Mutations in a minibinder designed against a Rhodoferax head GIN domain-containing protein

Target, possibly a single domain of the protein: MFFTSNGIKHATSIFACMVGLAGFPAIVHAQAVAGSNDVAGHGVAVTEARKVRPFNGIRLEAPSGDVVYTVGGAQSVSISAQKNVLPLIVTSVEGGILIIKVHGVMLPNEPVRLVMTGPSLDTLHITGSGRIEMTGAKGAAIHATLSGSGDISVAGQVDALVLDLSGSGSIKASSVKSKSVTVTLSGSGNISAQASQKARVVLSGSGNVGISGNPNVRSVEKNGAGQVSFVE

Starting binder, 82 residues: NKIKIDLTKKEAEDLLFLLQEMYMKAFKALRKIESKSDHSGKGSKKRIKRIEAILPILREMALEIYNYIEENKDSFSDDDDQ

Computed backbone of the complex, before any changes:
């Protein structure tokens, strides 16, 4: 007897209900697996520097983690997490992108924090419920992609913003002075941005998109009950 | 007497990722409630109790799914998913 592999998009609601029902296996298994507490995070957070090759983008592919990136200065990457959690957090640079992943099972009970400095990034990508905040952004363009329920926040000034959100998270870019913005939102999340010249918005679902800056060129395609607002 | 669920590799990995997300969100919620209150009302104490009851369930489910993935990693056929 199988669930179909096509059920994953409904999985958040079904698996949240199944988490409540899964108490049967968890109760029995907890009596048999007395050592399961060994994988949960313990102790206070400690800070570790990560020496990585130069990068101009971030992919946060961990179940949790809060990235604070300040544009300016020499490249620096530091992670603060519980001592038994730190080795599970894998950082690598591939194609100029810092990839942050988890090896094994990461169950922290204190925040996982990543503090970074360096040149302005042109690519921000989150899968899941993590957070990236970048301040002091500058350059030609930023492409921010969020798949899930996390948050991306950016401030600064660029020529173009490309914002893609799938899910229920938030992309907050209204503190970026930009000339043009392209927004794709699929789901129930929220996107805010500022554009002085052009805005293109594709909204599918029940989410909200707010564009400030009074752009003269506007293109809006809306498929669903969501809202697109041009706020002044 | 239990419900048996067979998962593809992708489904098991997605579930493990979700369980880990929920675990950390539960702790963030708990810490937020506890940081506000030397004088929590009955509603806050009830929420704390519910969150604390869920945490070990989420942990055990995450470990079971991880062990399932590890026990079956040689049996999974990545090429057949194409």
């Amino acid at each position: 007897m199988f669930f179909t592999s096509n059920g994953i998009k409904h999985a958040t609601s079904i698996f949240a209900c199944m988490v409540g029902l899964a108490g049967f296996p968890a109760i029995v298994h907890a009596q048999a697996v007395a050592g399961s507490n060994d994988v949960a995070g313990h102790g206070v957070a400690v800070t570790e520097a990560r020496k990585v090759r130069p990068f101009n983008g971030i992919r946060l592919e961990a179940p949790s983690g809060d990235v604070v990136y300040t544009v300016g200065g020499a490249q620096s990457v530091s992670i603060s997490a519980q001592k038994n959690v730190l080795p599970l957090i894998v950082t690598s640079v591939e194609g100029g992108i810092l990839i942050i992943k988890v090896h094994g099972v990461m169950l922290p009970n204190e925040p996982v924090r990543l503090v970074m400095t360096g040149p302005s990034l042109d690519t921000l990508h989150i899968t899941g419920s993590g957070r990236i905040e970048m301040t002091g952004a500058k350059g030609a363009a930023i492409h921010a992609t969020l798949s899930g329920s996390g948050d991306i926040s950016v401030a600064g000034q660029v020529d173009a913003l490309v914002l893609d959100l799938s899910g229920s998270g938030s992309i907050k870019a209204s503190s970026v002075k930009s000339k043009s913005v392209t927004v794709t939102l699929s789901g129930s999340g929220n996107i805010s941005a500022q554009a002085s010249q052009k805005a293109r918005v594709v909204l599918s679902g029940s989410g909200n998109v707010g564009i400030s800056g009074n752009p003269n060129v506007r293109s809006v395609e809306k498929n669903g009950a969501g809202q697109v607002s041009f706020v002044e | 007497n239990k419900i048996k669920i067979d998962l593809t590799k992708k489904e098991a990995e997605d579930l493990l990722f979700l369980l880990q997300e929920m675990y950390m969100k539960a702790f963030k919620a708990l810490r937020k409630i506890e940081s506000k209150s030397d004088h929590s009302g009955k509603g806050s104490k009830k929420r704390i109790k519910r969150i604390e009851a869920i945490l070990p369930i989420l942990r055990e489910m995450a470990l079971e799914i991880y062990n399932y993935i590890e026990e079956n990693k040689d049996s999974f056929s990545d090429d057949d998913d194409q």

The site consists mainly of target loops: Glu61 to Ser64, Gly104 to Pro111, and Gly128 and Ser129, next to the strand residue Thr127. The binder's first helix lies across these loops, while its second also reaches a helical stretch bearing target Ser36 and Val39. All structures and effects described here come from calculation, with no experimental measurement.

Round 1. M24S replaces a first-helix methionine that rests against target Ser64 and Pro108. The mutant is a better predicted binder and becomes the running best. Ser24 only grazes target Ser64, the binder repositions, and its Arg31 loses a salt bridge to target Glu110. The contacts do not explain the gain, though a smaller side chain may let the helix settle more comfortably.

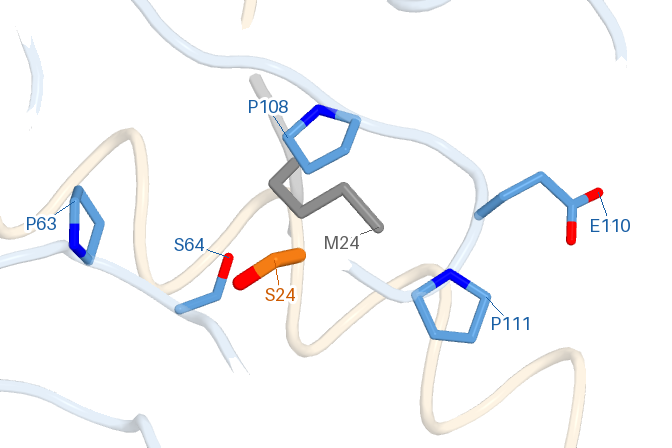
M24S near target Ser64 and Pro108, with the old side chain in gray, the new one in orange and target residues in blue. Here and below, any dashes link polar atoms that lie close in one sampled model; the text counts only contacts that most of the models share.

Round 2. E21Y/N67L alters both helices. Glu21 touches target Pro63 and Gly128 and hydrogen-bonds to the backbone and side chain of Ser129, while Asn67 meets target His29. The calculation strongly disfavors the pair. Tyr21 merely leans on target Ser129, Leu67 finds no lasting partner, and the displaced binder also loses the bond from Lys25 to that serine. Losing this polar anchor is a likely cause, although the mutations are not tested separately.

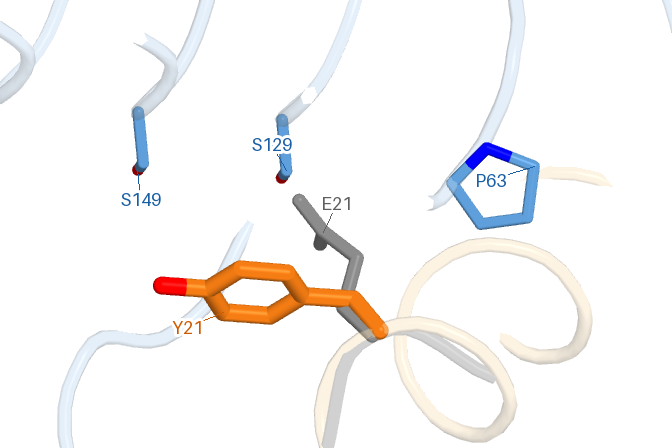
E21Y near target Pro63, Ser129 and Ser149, with the old binder superimposed on the new pose.

Round 3. E21D/R31E shortens the same glutamate and reverses the charge of Arg31, which contacts target Pro111. The result is a much poorer predicted binder. Asp21 keeps the bonds to target Ser129 but no longer reaches Pro63 or Gly128, and Glu31 scarcely meets target Pro111. The shorter reach, a negative charge near target Glu110, or both could be responsible.

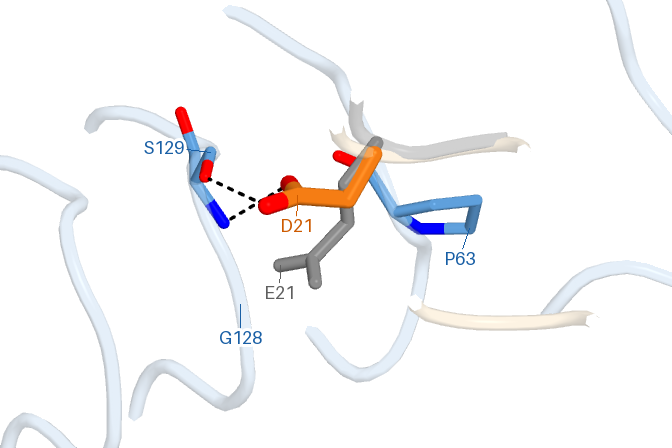
E21D near target Pro63, Gly128 and Ser129, with the old binder superimposed on the new pose.

Round 4. K25Y/I65E replaces Lys25, a hydrogen-bond donor to target Ser129, and second-helix Ile65, which lies against target Met1 and Phe3. This variant is heavily disfavored. The binder moves, and neither new residue holds a consistent contact. A polar link and a hydrophobic contact disappear together, so either loss may matter.

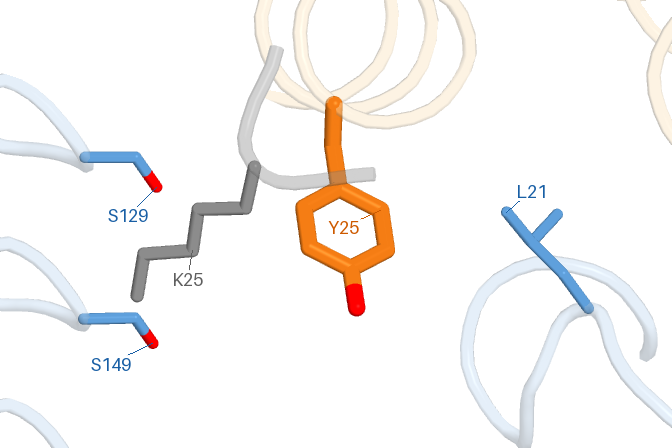
K25Y with target Leu21, Ser129 and Ser149.

Round 5. L7I/Q20S changes loop residue Leu7, which brushes target Met1, and first-helix Gln20, which contacts target Pro63 and Val105 and hydrogen-bonds to the Met106 backbone. Predicted binding falls sharply. Ile7 sits more fully against target Met1, but Ser20 retains only the Pro63 contact. Serine is probably too short to bridge the two target loops, making Q20S the likelier cause.

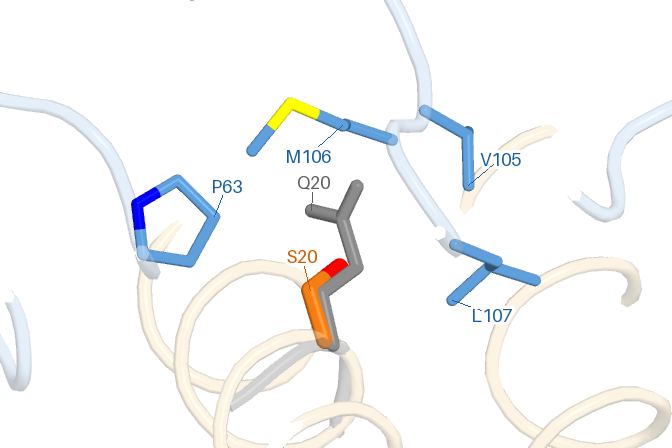
Q20S near target Pro63, Val105 and Met106, with the old binder superimposed on the new pose.

Round 6. K2V/F17S pairs a mutation at Lys2, which has no regular target partner, with one at Phe17, whose ring covers target Glu61, Ala62, Pro63, Thr127 and Gly128. The variant is a far poorer predicted binder. It cannot be placed reliably on the target, so its contacts are unknown. Removal of the broad nonpolar ring is the more plausible explanation.

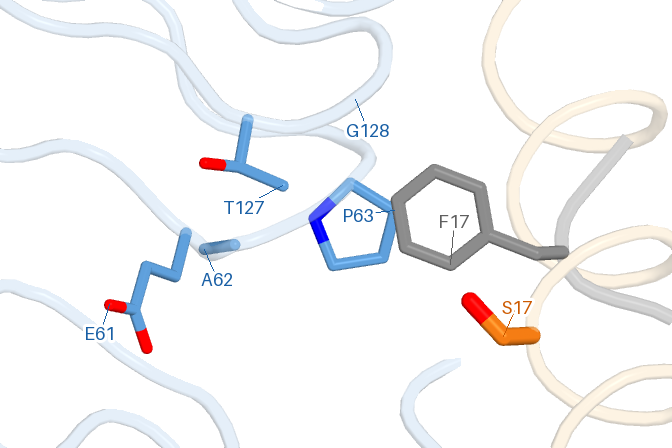
F17S with target Glu61, Ala62, Pro63, Thr127 and Gly128.

Round 7. R59K exchanges a second-helix arginine lying against target Leu107 for lysine. The calculation is essentially indifferent, and Arg59 stays. Lys59 touches target Leu107 and also Ala40, suggesting that either long, positively charged side chain can serve here.

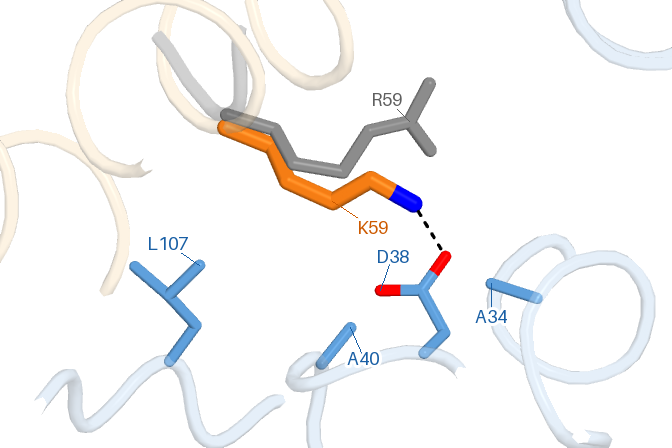
R59K near target Ala40 and Leu107, with the old binder superimposed on the new pose.

Round 8. L55K/L63V replaces two second-helix leucines: Leu55 has no persistent target contact, and Leu63 meets target Ser36 and Val39. The pair is favored by the calculation and joins M24S in the running best. Lys55 hydrogen-bonds to target Asn109, while Val63 keeps only the Val39 contact. As the binder adjusts, its Tyr23 also bonds to Asn109 and its Gln20 reaches target Leu107. Closer engagement of this loop may explain the gain, which cannot be assigned to either mutation alone.

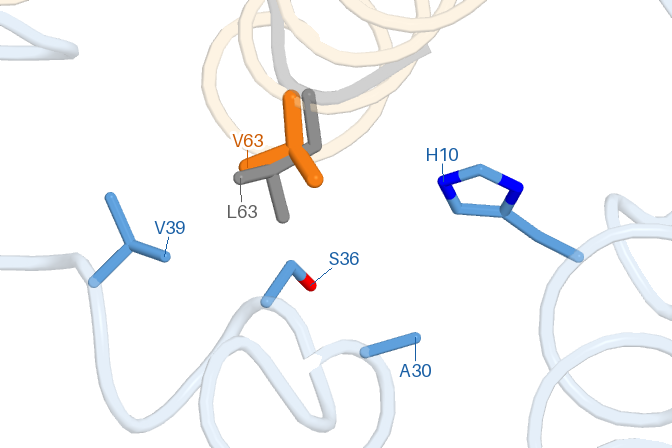
L63V with target residues including Ser36 and Val39.

Round 9. Q20L/E64Y removes the glutamine that touches target Pro63, Val105 and Leu107 and bonds to the Met106 backbone, along with second-helix Glu64, which contacts target Phe3. The calculation disfavors this combination by a wide margin. No dependable binding orientation emerges. Leucine has bulk but no hydrogen-bonding group, so together with round 5 this suggests that position 20 needs both reach and a polar tip. Tyr64 may also contribute.

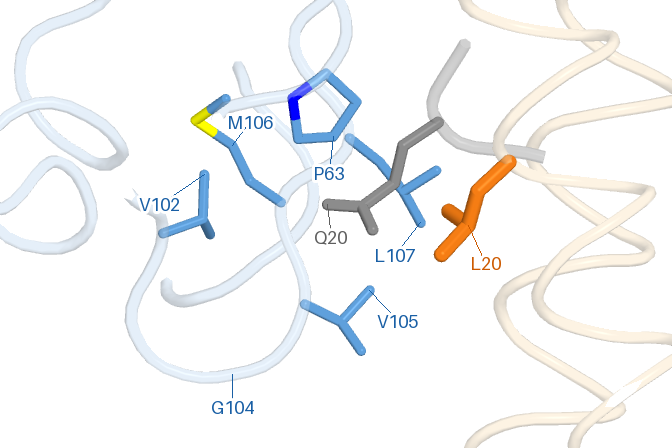
Q20L with target residues including Pro63, Val105, Met106 and Leu107.

Round 10. F17Y adds a hydroxyl to the ring that covers target Glu61 to Pro63, Thr127 and Gly128. The mutant is a poorer predicted binder. Tyr17 hydrogen-bonds to the backbone of target Glu61, Ala62 and Thr127, but the binder shifts. Its Glu21 leaves target Pro63 and Gly128, and the salt bridge from its Arg31 to target Glu110, present again in the running best, breaks. Accommodating the hydroxyl appears to cost more than the new bonds return.

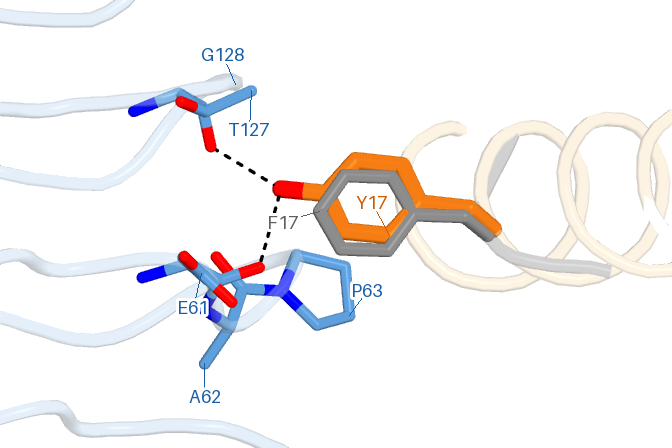
F17Y near target Glu61, Ala62 and Thr127, with the old binder superimposed on the new pose.

Round 11. K2S/F27L changes loop residue Lys2, now touching target Thr4, and first-helix Phe27, which spans target Asn109, Glu110 and Pro111. Predicted binding is about the same, and neither mutation is kept. Ser2 preserves the Thr4 contact, whereas Leu27 meets only Asn109. The ring's wider coverage therefore seems dispensable.

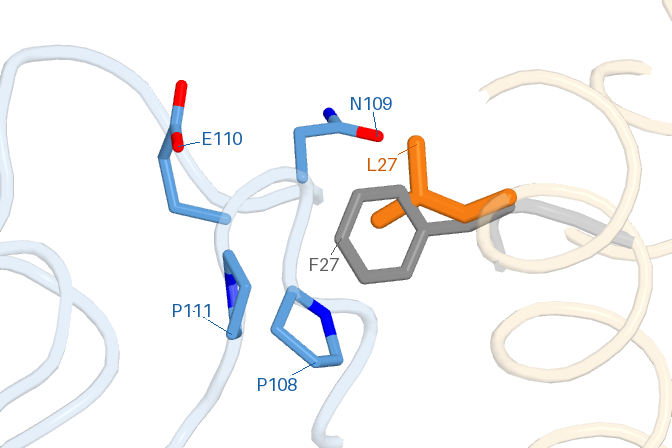
F27L with target Pro108, Asn109, Glu110 and Pro111.

Round 12. F27A/G41S trims the same ring from its place against target Asn109 to Pro111 and replaces a loop glycine that has no stable target contact. This gives a better predicted binder, and both mutations enter the running best. Ala27 touches only target Asn109, and Ser41 gains no partner. Binder Arg31 trades its salt bridge for nonpolar contact with target Glu110 and a hydrogen bond to the Asn109 backbone. Alanine may leave room that phenylalanine and leucine do not, although an indirect effect of Ser41 is possible.

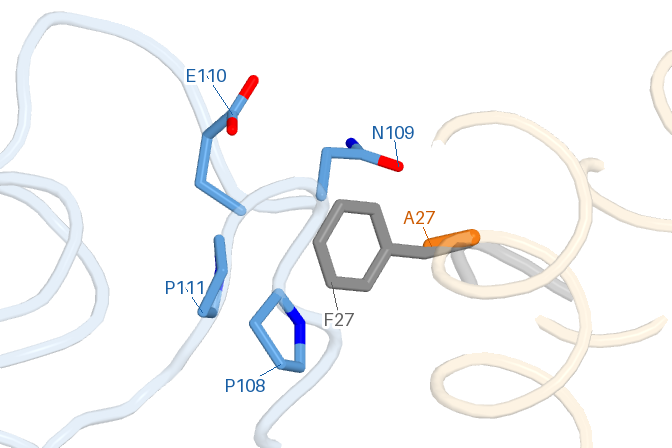
F27A with target Pro108, Asn109, Glu110 and Pro111.

Round 13. L30E/I57V mutates one residue in each helix, neither in sustained contact with the target. The calculation shows no clear preference, and the running best stands. Glu30 and Val57 also remain off the interface, which probably explains the tolerance.

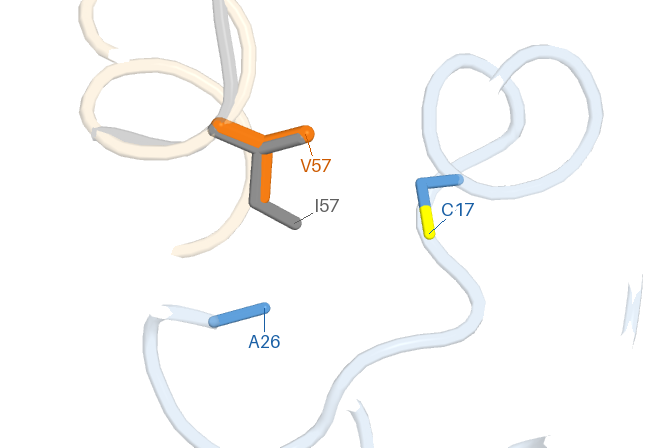
I57V with target Cys17 and Ala26, with the old binder superimposed on the new pose.

Round 14. N1S/K10R changes the binder's first residue and a first-helix lysine, both without a steady partner on the target. The variant is neither favored nor disfavored, and it is set aside. Ser1 and Arg10 form no lasting contacts either, as might be expected of conservative exchanges outside the interface.

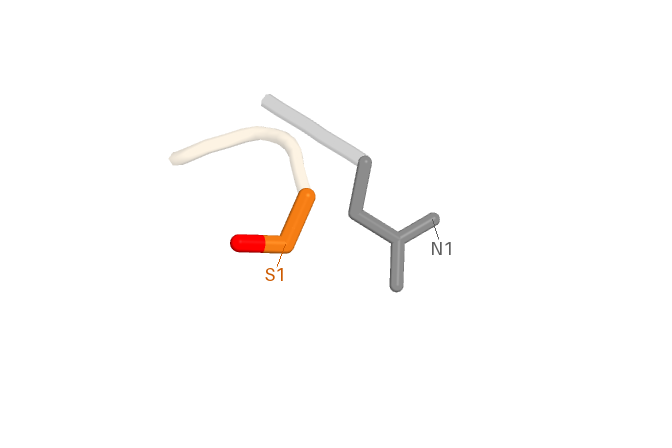
N1S, with no target residue close enough to be drawn.

Round 15. Y66W enlarges a second-helix aromatic residue that rests on target Gly104 and Val105. Predicted binding changes little, and Tyr66 is retained. Trp66 covers the same residues, while the binder moves and its Arg59 loses a hydrogen bond to the target Ser36 backbone. The patch appears to accept either ring.

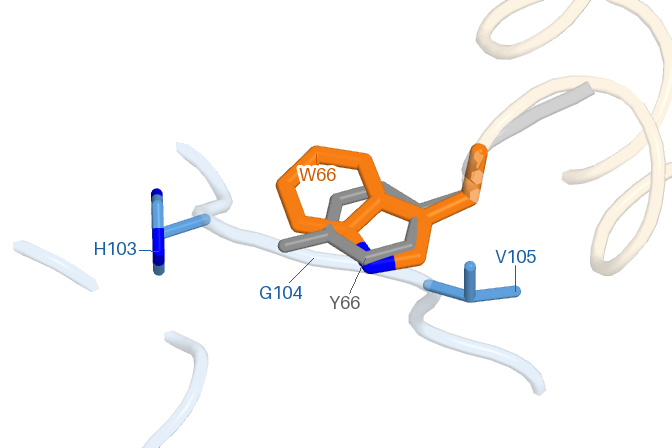
Y66W near target His103, Gly104 and Val105, with the old binder superimposed on the new pose.

The best design overall is that of round 12, carrying M24S/F27A/G41S/L55K/L63V. It is a far better predicted binder than the starting design, and its interface is modelled with confidence.

Final sequence: NKIKIDLTKKEAEDLLFLLQEMYSKAAKALRKIESKSDHSSKGSKKRIKRIEAIKPILREMAVEIYNYIEENKDSFSDDDDQ

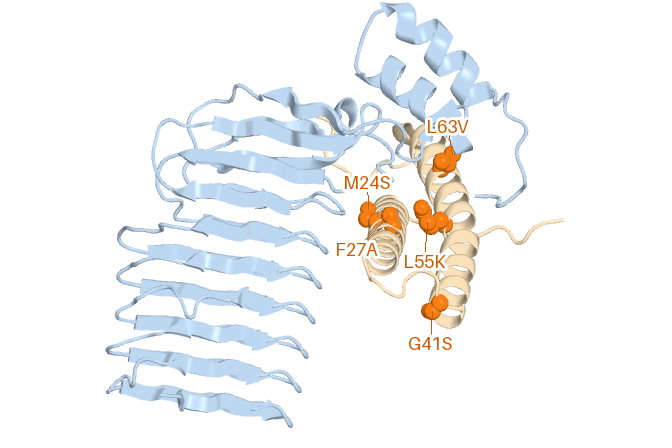
The final complex, with the target in pale blue, the binder in pale orange and side chains that differ from the start as orange spheres.

The predictions favor a binder whose first helix carries the core of the interface. Phe17 supplies a nonpolar ring over target Pro63 and its neighbors, Gln20 reaches the target Met106 backbone with a polar tip, and Glu21 and Lys25 hydrogen-bond to target Ser129. Small side chains are favored further along this helix: Ser24, which bonds to target Ser64 in the final model, and probably Ala27. Around target Asn109, the preferred design places the hydrogen-bonding residues Tyr23, Arg31 and Lys55. The second helix adds a long basic residue at 59, valine at 63 against target Val39, and tyrosine or tryptophan at 66 over target Gly104 and Val105.

The calculations argue against adding a hydroxyl to Phe17, even though it creates hydrogen bonds, and against restoring methionine at 24. They also discourage shrinking Phe17, replacing Gln20, Glu21 or Lys25, and placing an acid at 31, although this evidence comes from paired mutations.